# Side-chain changes in a minibinder against ribosomal protein uS17

A binder for this site on small ribosomal subunit protein uS17, from Actinomycetes, faces β-strands on which charged and nonpolar side chains lie close together. Covering the nonpolar groups also takes water away from nearby arginines and carboxylates, which is costly unless they find new partners.

Target sequence: MTEATGTATGKGPKHTEAQPKEKGLQKRRRGYVVSDKMDKTIVVEVEDRKSHALYGKIVRTTKRVKAHDENNEAGVGDLVHIIETRPLSKDKHFRLLDIVEKAR

Starting minibinder, 86 residues: SELEEDFEILREAFDRLGPFFDLSEESKARLYRLGMELVAAGDLSPEAVDAMLRRNGIEDEDERDLFKSMMHRTRRRRRRRRAARQ

The predicted pose of the binder on its target:
Amino acid sequence: MTEATGTATGKGPKHTEAQPKEKGLQKRRRGYVVSDKMDKTIVVEVEDRKSHALYGKIVRTTKRVKAHDENNEAGVGDLVHIIETRPLSKDKHFRLLDIVEKAR
Amino acid sequence: SELEEDFEILREAFDRLGPFFDLSEESKARLYRLGMELVAAGDLSPEAVDAMLRRNGIEDEDERDLFKSMMHRTRRRRRRRRAARQ
């Protein structure tokens, strides 16, 4: 990156490119790794905010998704970002993007 | 030089991770400049990263996550490169 200022062009228009993404398939999720026992595969627990209309409040639930970790970089307890990818198996539709924080 | 290599690692981290965050280009450019300050200072510790975020009033979770991820990746790659030279 030779342009150290990064963005000499500046973004005049708004966030229009965020709406919705092309094909909408690379959704980023954040969560904690709860299993790293499988080769090149981690299980990440992500929070899913759902409203139960009957009570009129936001209910936060978690779900577990499998993500590909090509280099076995993530360990249990790590906070990670994962992104959607084409199906790598029936149960694996995410891959590790990066580690936000390492567990101790 | 080792400093130039560290800047290149930071740039690679920014280019890799930035597209996956829904942040303005101005926000990303600011985070990149803050990362360059840490690299130039030679302190990529988690404590220094957190202090930089607090000093600059960065409270948005996506901004904080991108910055932490960039700097963590930079620190890890620097460590691996230094180890490979031994």

In the starting design, binder Arg16, Leu17 and Phe20 of helix 1 gather around target Leu97, with binder Phe21 in the adjoining loop. Binder helix 4 meets target Arg28, Arg30, His81 and the stretch from Asp98 to Lys102.

All structures and effects of sequence changes described here are computational predictions, not measurements. Each trial is compared with the parent sequence, meaning the best design up to that point.

## Trial 1: R16Y/F20H/H72N/R76N

The R16Y/F20H/H72N/R76N variant's affinity for the target is estimated to be higher than that of the starting design. In helix 1, binder Arg16 hydrogen-bonds to the backbone of target Leu97 but sits near the like charge of target Arg95. Tyrosine removes that repulsion, hydrogen-bonds to the arginine and rests against the leucine. Binder His20 keeps the phenylalanine's backbone hydrogen bond to target Arg28 and its contact with Leu97, while giving up target Gln26 and Ile83.

In helix 4, binder Asn72 trades packing for hydrogen bonds to the target backbone, and Asn76 gives up salt bridges to target Glu73 and Asp98. The binder shifts, so that its Ser69 gains a hydrogen bond to target Asp98 and its Arg73 loses a salt bridge there. Relief of repulsion may contribute, but this trial isolates no single change. The variant becomes the parent sequence.

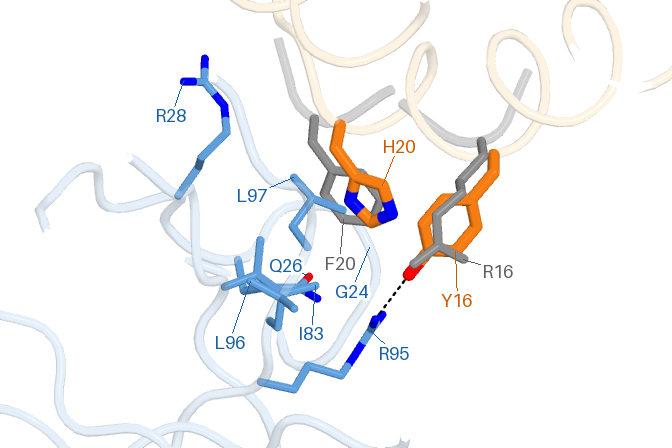
Binder changes R16Y and F20H near target Arg28, Arg95 and Leu97, with old side chains in gray, new ones in orange and target residues in blue. Dashes in these pictures mark polar contacts in a single prediction; the text follows the consensus of the predictions, so the two can differ.

## Trial 2: N72H

With N72H, predicted binding improves over the parent sequence. Binder Asn72 hydrogen-bonds to the backbone of target Ile99 and Val100, whereas the restored histidine lies against target Ile99 and Lys102. Ring packing may be worth more here than hydrogen bonds that water could also supply. His72 is carried forward with Tyr16, His20 and Asn76 in the binder.

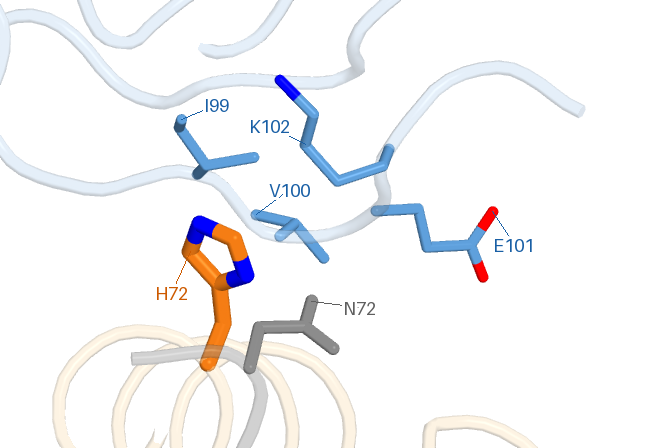
Binder change N72H beside target Ile99, Val100, Glu101 and Lys102.

## Trial 3: D65F

Variant D65F has sharply decreased computed affinity relative to the parent sequence. Binder Asp65, in helix 4, forms a salt bridge with target Arg30, hydrogen-bonds to His81 and touches Val100. With phenylalanine, the binder cannot be placed reliably. The ring can make neither polar interaction, which probably outweighs any added nonpolar surface, and the aspartate stays.

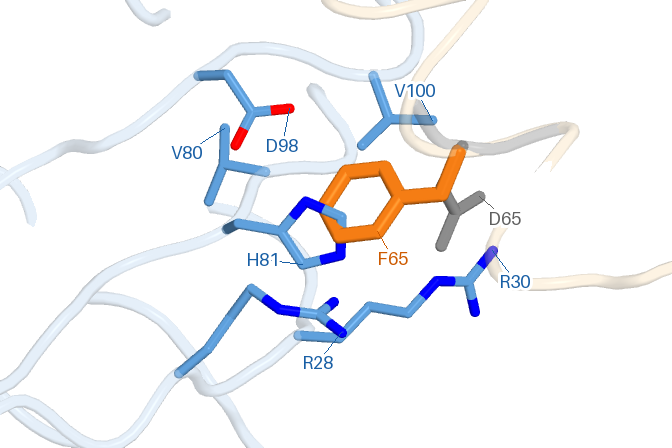
The D65F variant laid onto the parent's pose, near target Arg30, His81 and Val100.

## Trial 4: L17Q/H20Y/E61D/H72F

The affinity of L17Q/H20Y/E61D/H72F is estimated to be far lower than that of the parent sequence. Binder Leu17, which lies against target Leu97 and Asp98, becomes polar, and binder Glu61, paired with target Arg30, is shortened. Larger rings replace the binder histidines beside target Leu97 and Ile99. No dependable complex emerges, so the loss cannot be traced to one change, and none is kept.

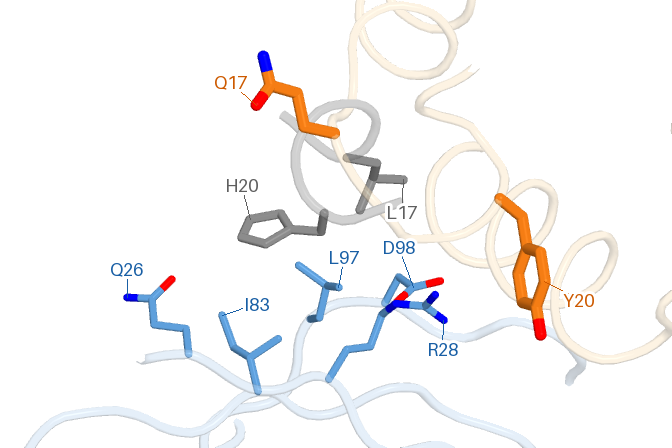
Binder changes L17Q and H20Y laid onto the parent's pose, near target Arg28, Leu97 and Asp98.

## Trial 5: Y16H

With Y16H, modelled binding deteriorates greatly versus the parent sequence. Binder Tyr16 hydrogen-bonds to target Arg95 and packs against Leu97, while histidine loses the bond and only grazes the leucine. The shorter side chain apparently cannot serve both partners, so tyrosine is retained.

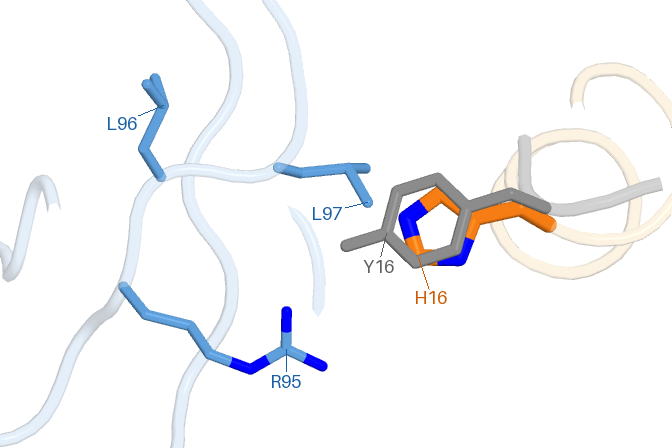
Binder change Y16H beside target Arg95, Leu96 and Leu97.

## Trial 6: E61N

Variant E61N has much decreased predicted affinity relative to the parent sequence. Binder Glu61, in helix 4, lies along target Arg30 and forms a salt bridge with it. Asparagine, shorter and neutral, makes no persistent contact with the target. Lost charge, lost reach or both could explain the result, and the glutamate stays.

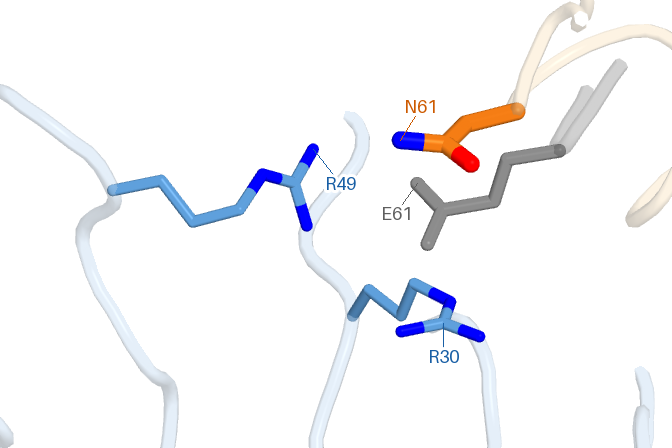
Binder change E61N with target Arg30 and Arg49.

## Trial 7: F21D

The F21D variant's affinity is estimated to be far below that of the parent sequence. From its loop, binder Phe21 rests on target Arg28 and His81. Aspartate could in principle pair with the arginine, yet the variant has no well-defined bound position. These target side chains have flat faces, which seem better matched by an aromatic ring than by a small carboxylate. The change is dropped.

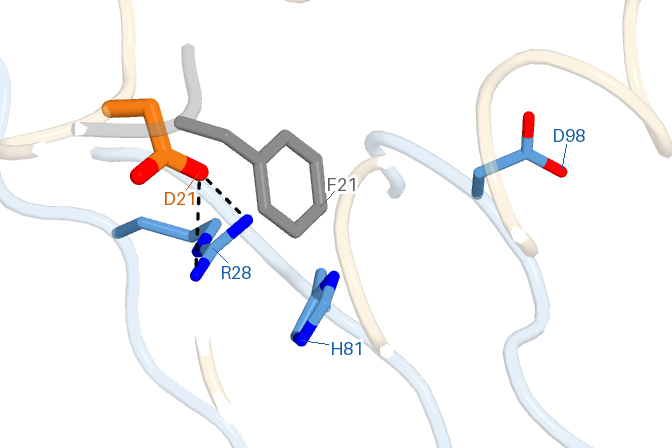
Binder change F21D near target Arg28, His81 and Asp98.

## Trial 8: L17V

With L17V, predicted binding deteriorates markedly versus the parent sequence. Binder Leu17 reaches from helix 1 to target Leu97 and Asp98, and with valine the placement of the binder becomes uncertain. Valine is also nonpolar, but it is shorter and branches at the β-carbon, so it may both underfill the space and weaken the helix. Leucine is kept.

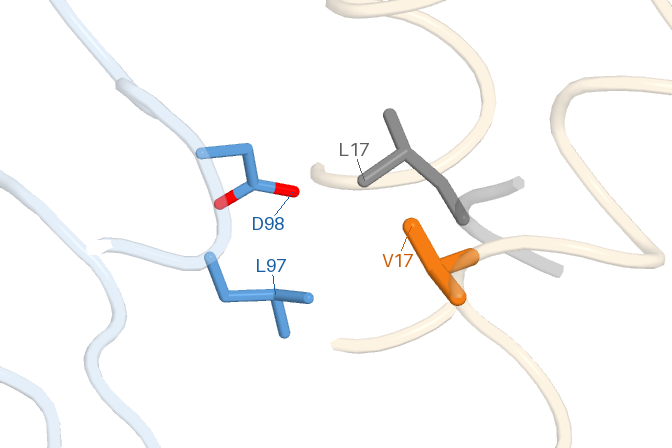
Binder change L17V beside target Leu97 and Asp98.

## Trial 9: S69I

Variant S69I has strongly decreased computed affinity relative to the parent sequence. Binder Ser69, in helix 4, hydrogen-bonds to target Asp98. Isoleucine replaces that bond with packing against target His81, Asp98 and Val100, and binder Arg73 also comes to touch the aspartate. However, binder Leu17 loses target Asp98, and binder His72 loses target Ile99 and Lys102. The branched side chain may gain its contacts at its neighbours' expense, and it is not adopted.

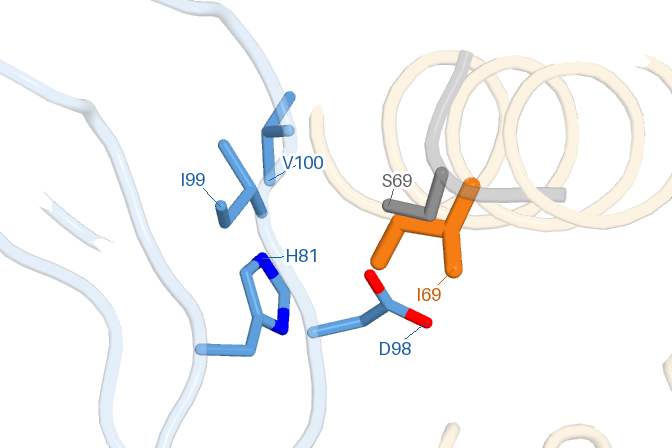
Binder change S69I among target His81, Asp98, Ile99 and Val100.

## Trial 10: S69A

The S69A variant's affinity is estimated to be much lower than that of the parent sequence. Alanine lacks the hydroxyl through which binder Ser69 bonds to target Asp98, and the model settles on no reliable complex. Although alanine suits a helix, it probably offers too little packing to repay the lost bond. The parent sequence is unchanged.

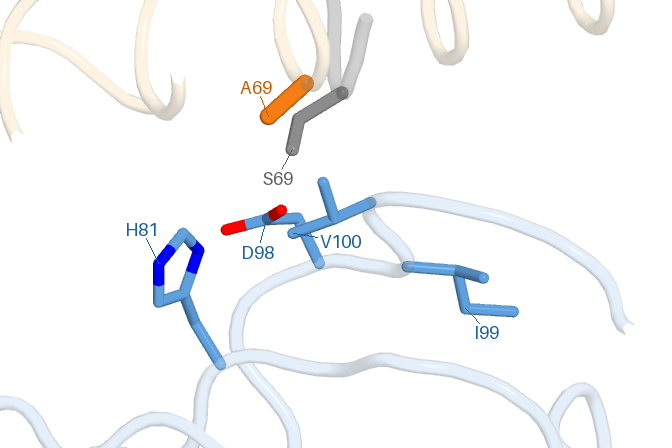
Binder change S69A among target His81, Asp98, Ile99 and Val100.

## Trial 11: Y16N/F21H/D65P/R80M

With Y16N/F21H/D65P/R80M, modelled binding deteriorates severely versus the parent sequence. The changes replace binder Tyr16 beside target Arg95, binder Phe21 beside target Arg28, and binder Asp65 beside target Arg30. Binder Arg80, which forms a salt bridge with target Glu73, loses its charge, and proline may also distort helix 4. The bound arrangement is too uncertain to interpret, and no change can be singled out. All are discarded.

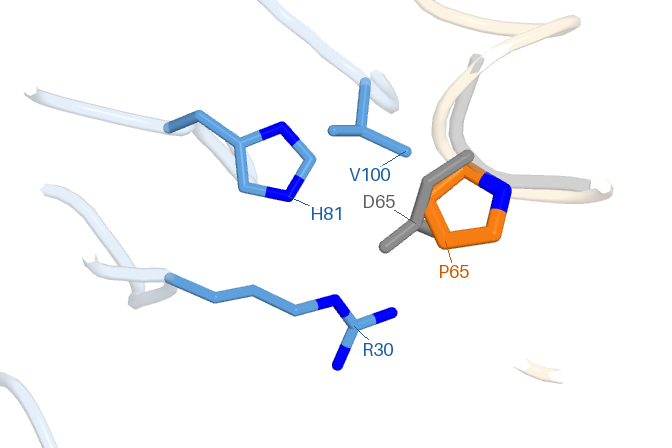
Binder change D65P laid onto the parent's pose, near target Arg30, His81 and Val100.

## Trial 12: D65Y

Variant D65Y has greatly decreased predicted affinity relative to the parent sequence. Tyrosine can form hydrogen bonds, but it lacks the charge that pairs binder Asp65 with target Arg30, and its hydroxyl probably lies too far out to replace the bond to target His81. As with phenylalanine, no trustworthy complex results, and aspartate remains.

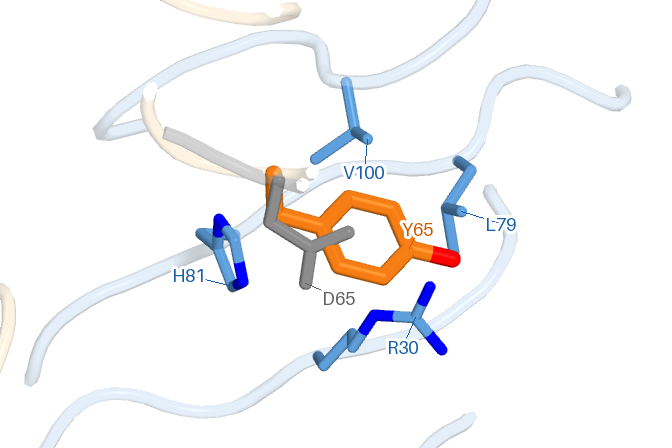
The D65Y variant laid onto the parent's pose, near target Arg30, Leu79, His81 and Val100.

## Trial 13: S69M

The S69M variant's affinity is estimated to be higher than that of the parent sequence. Binder Met69 gives up the serine's hydrogen bond and lies across target His81, Leu97, Asp98 and Val100. Binder Leu17 loses contact with target Asp98, as it does with isoleucine. Unlike isoleucine, however, methionine reaches target Leu97 and leaves the contacts of binder His72 intact.

A long, flexible, unbranched chain thus appears to repay the lost bond, where alanine is too small and isoleucine awkwardly shaped. This variant becomes the parent sequence.

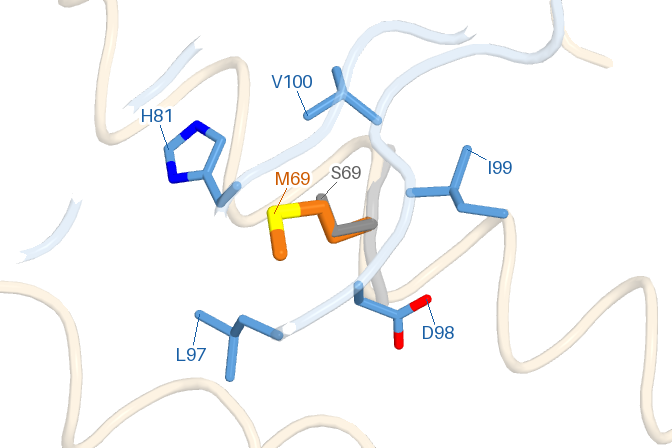
Binder change S69M among target His81, Leu97, Asp98 and Val100.

## Trial 14: F21D

With F21D, now alongside binder Met69, predicted binding deteriorates steeply versus the parent sequence. The ring's packing against target Arg28 and His81 gives way to a glancing contact with the arginine. The binder shifts: its His20 meets target Ile83 but loses the backbone hydrogen bond to target Arg28, and its Met69 leaves target Leu97. This suggests that the phenylalanine, which is retained, also helps to position other interface residues.

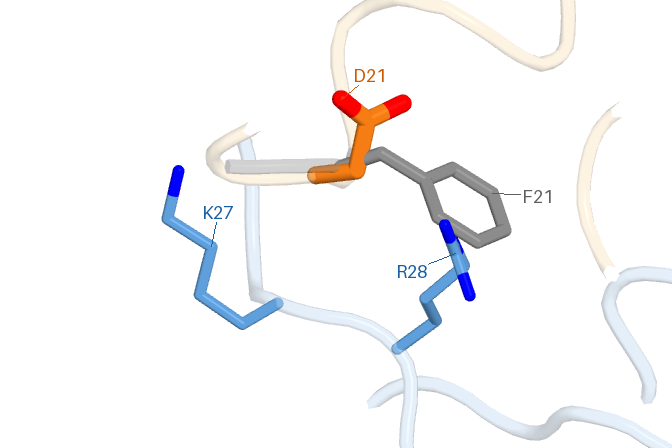
Binder change F21D near target Lys27 and Arg28, with the old binder laid onto the new pose.

## Trial 15: D15N

Variant D15N has a computed affinity roughly matched to the parent sequence. Neither aspartate nor asparagine at this helix 1 position keeps in contact with the target, which probably explains why removing the charge matters little. The change is not carried forward.

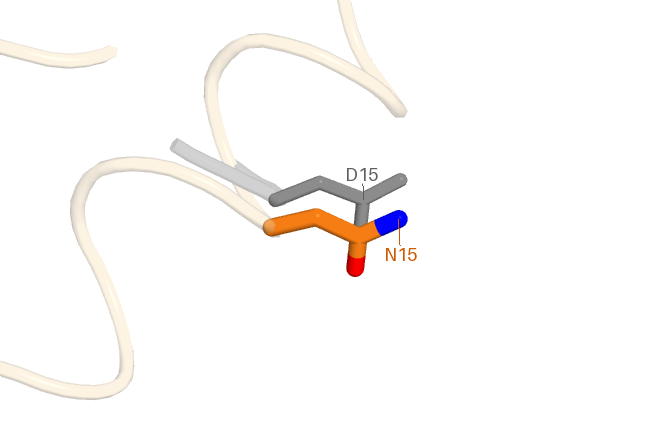
Binder change D15N, with no target residue close enough to be drawn.

## Trial 16: N76R

The N76R variant's affinity is estimated to be close to that of the parent sequence. Binder Asn76 has no lasting target contact, whereas the restored arginine forms salt bridges with target Glu73 and Asp98. A close approach of like charges between binder Asp50 and target Glu101 also disappears. These apparently favorable contacts do not explain the unchanged outcome, and asparagine stays.

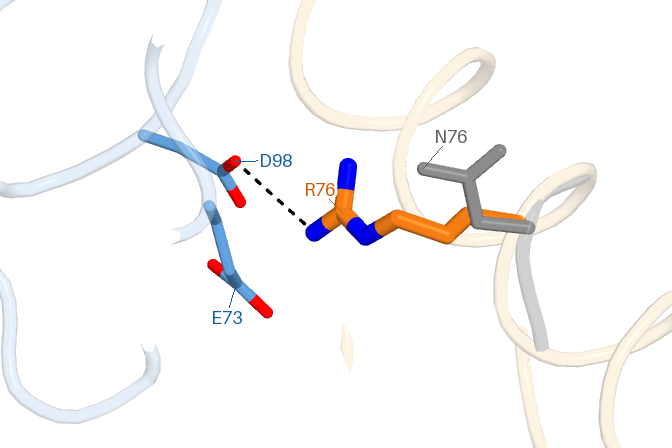
Binder change N76R near target Glu73 and Asp98, with the old binder laid onto the new pose.

## Trial 17: D65W

With D65W, modelled binding deteriorates greatly versus the parent sequence. Tryptophan puts a bulky, uncharged ring where binder Asp65 engages target Arg30 and His81, and the binder has no convincing placement. Crowding may add to the loss of polar partners. The change is rejected.

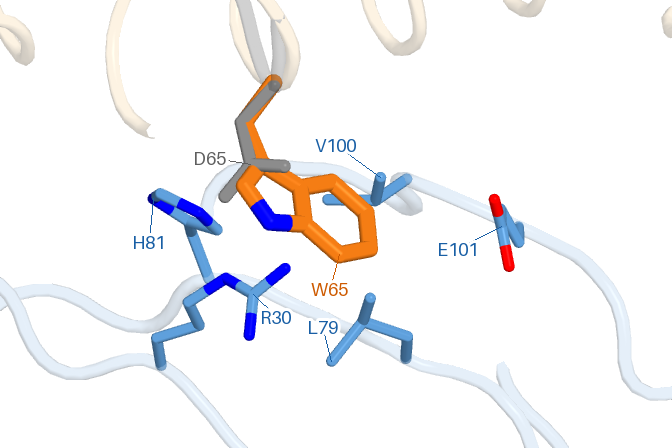
The D65W variant laid onto the parent's pose, near target Arg30, His81, Val100 and Glu101.

## Trial 18: D65M

Variant D65M has much decreased predicted affinity relative to the parent sequence. Methionine also removes the carboxylate that meets target Arg30 and His81, and the complex is again poorly defined. Because a flexible chain fares like the aromatic rings, lost polar pairing is a plausible common cause, although all of these side chains are also larger than aspartate. The parent sequence stands.

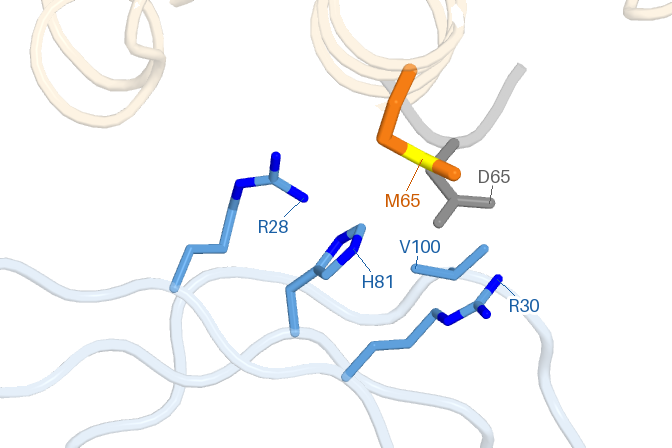
Binder change D65M near target Arg28, Arg30, His81 and Val100.

## Final design: R16Y/F20H/S69M/R76N

The best design is that of trial 13. It has a confidently modelled interface and is predicted to bind far better than the starting design.

Final sequence: SELEEDFEILREAFDYLGPHFDLSEESKARLYRLGMELVAAGDLSPEAVDAMLRRNGIEDEDERDLFKMMMHRTRNRRRRRRAARQ

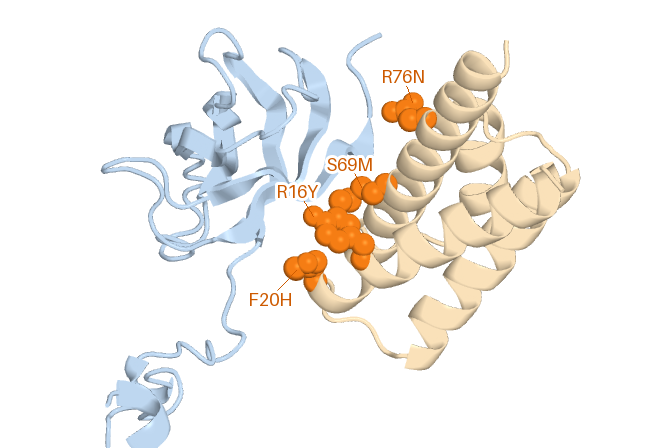
The whole final complex, with the target in pale blue, the binder in pale orange and the side chains that differ from the start as orange spheres.

## What this target wants from a binder

The predictions favor packing around target Leu97 and His81, supported by well-placed polar groups. On helix 1, they favor tyrosine at binder position 16, long enough to serve target Arg95 and Leu97, and leucine at position 17. Binder His20 also covers target Leu97, although its contribution is never isolated. In the loop, binder Phe21 supplies an aromatic face for target Arg28 and His81.

On helix 4, the predictions favor the carboxylates of binder Glu61 and Asp65 opposite target Arg30, a flexible methionine at position 69, and a histidine ring at position 72. Binder Asp62, Lys68 and Arg73 form salt bridges with target Arg28, Glu101 and Asp98, respectively, but are never varied. Binder positions 15 and 76 tolerate the alternatives tried.

The predictions argue against large uncharged residues at binder position 65, a short neutral one at 61, aspartate at 21, shorter side chains at 16 and 17, and alanine or isoleucine at 69. They favor added contacts where the new side chain fits without unseating its neighbours.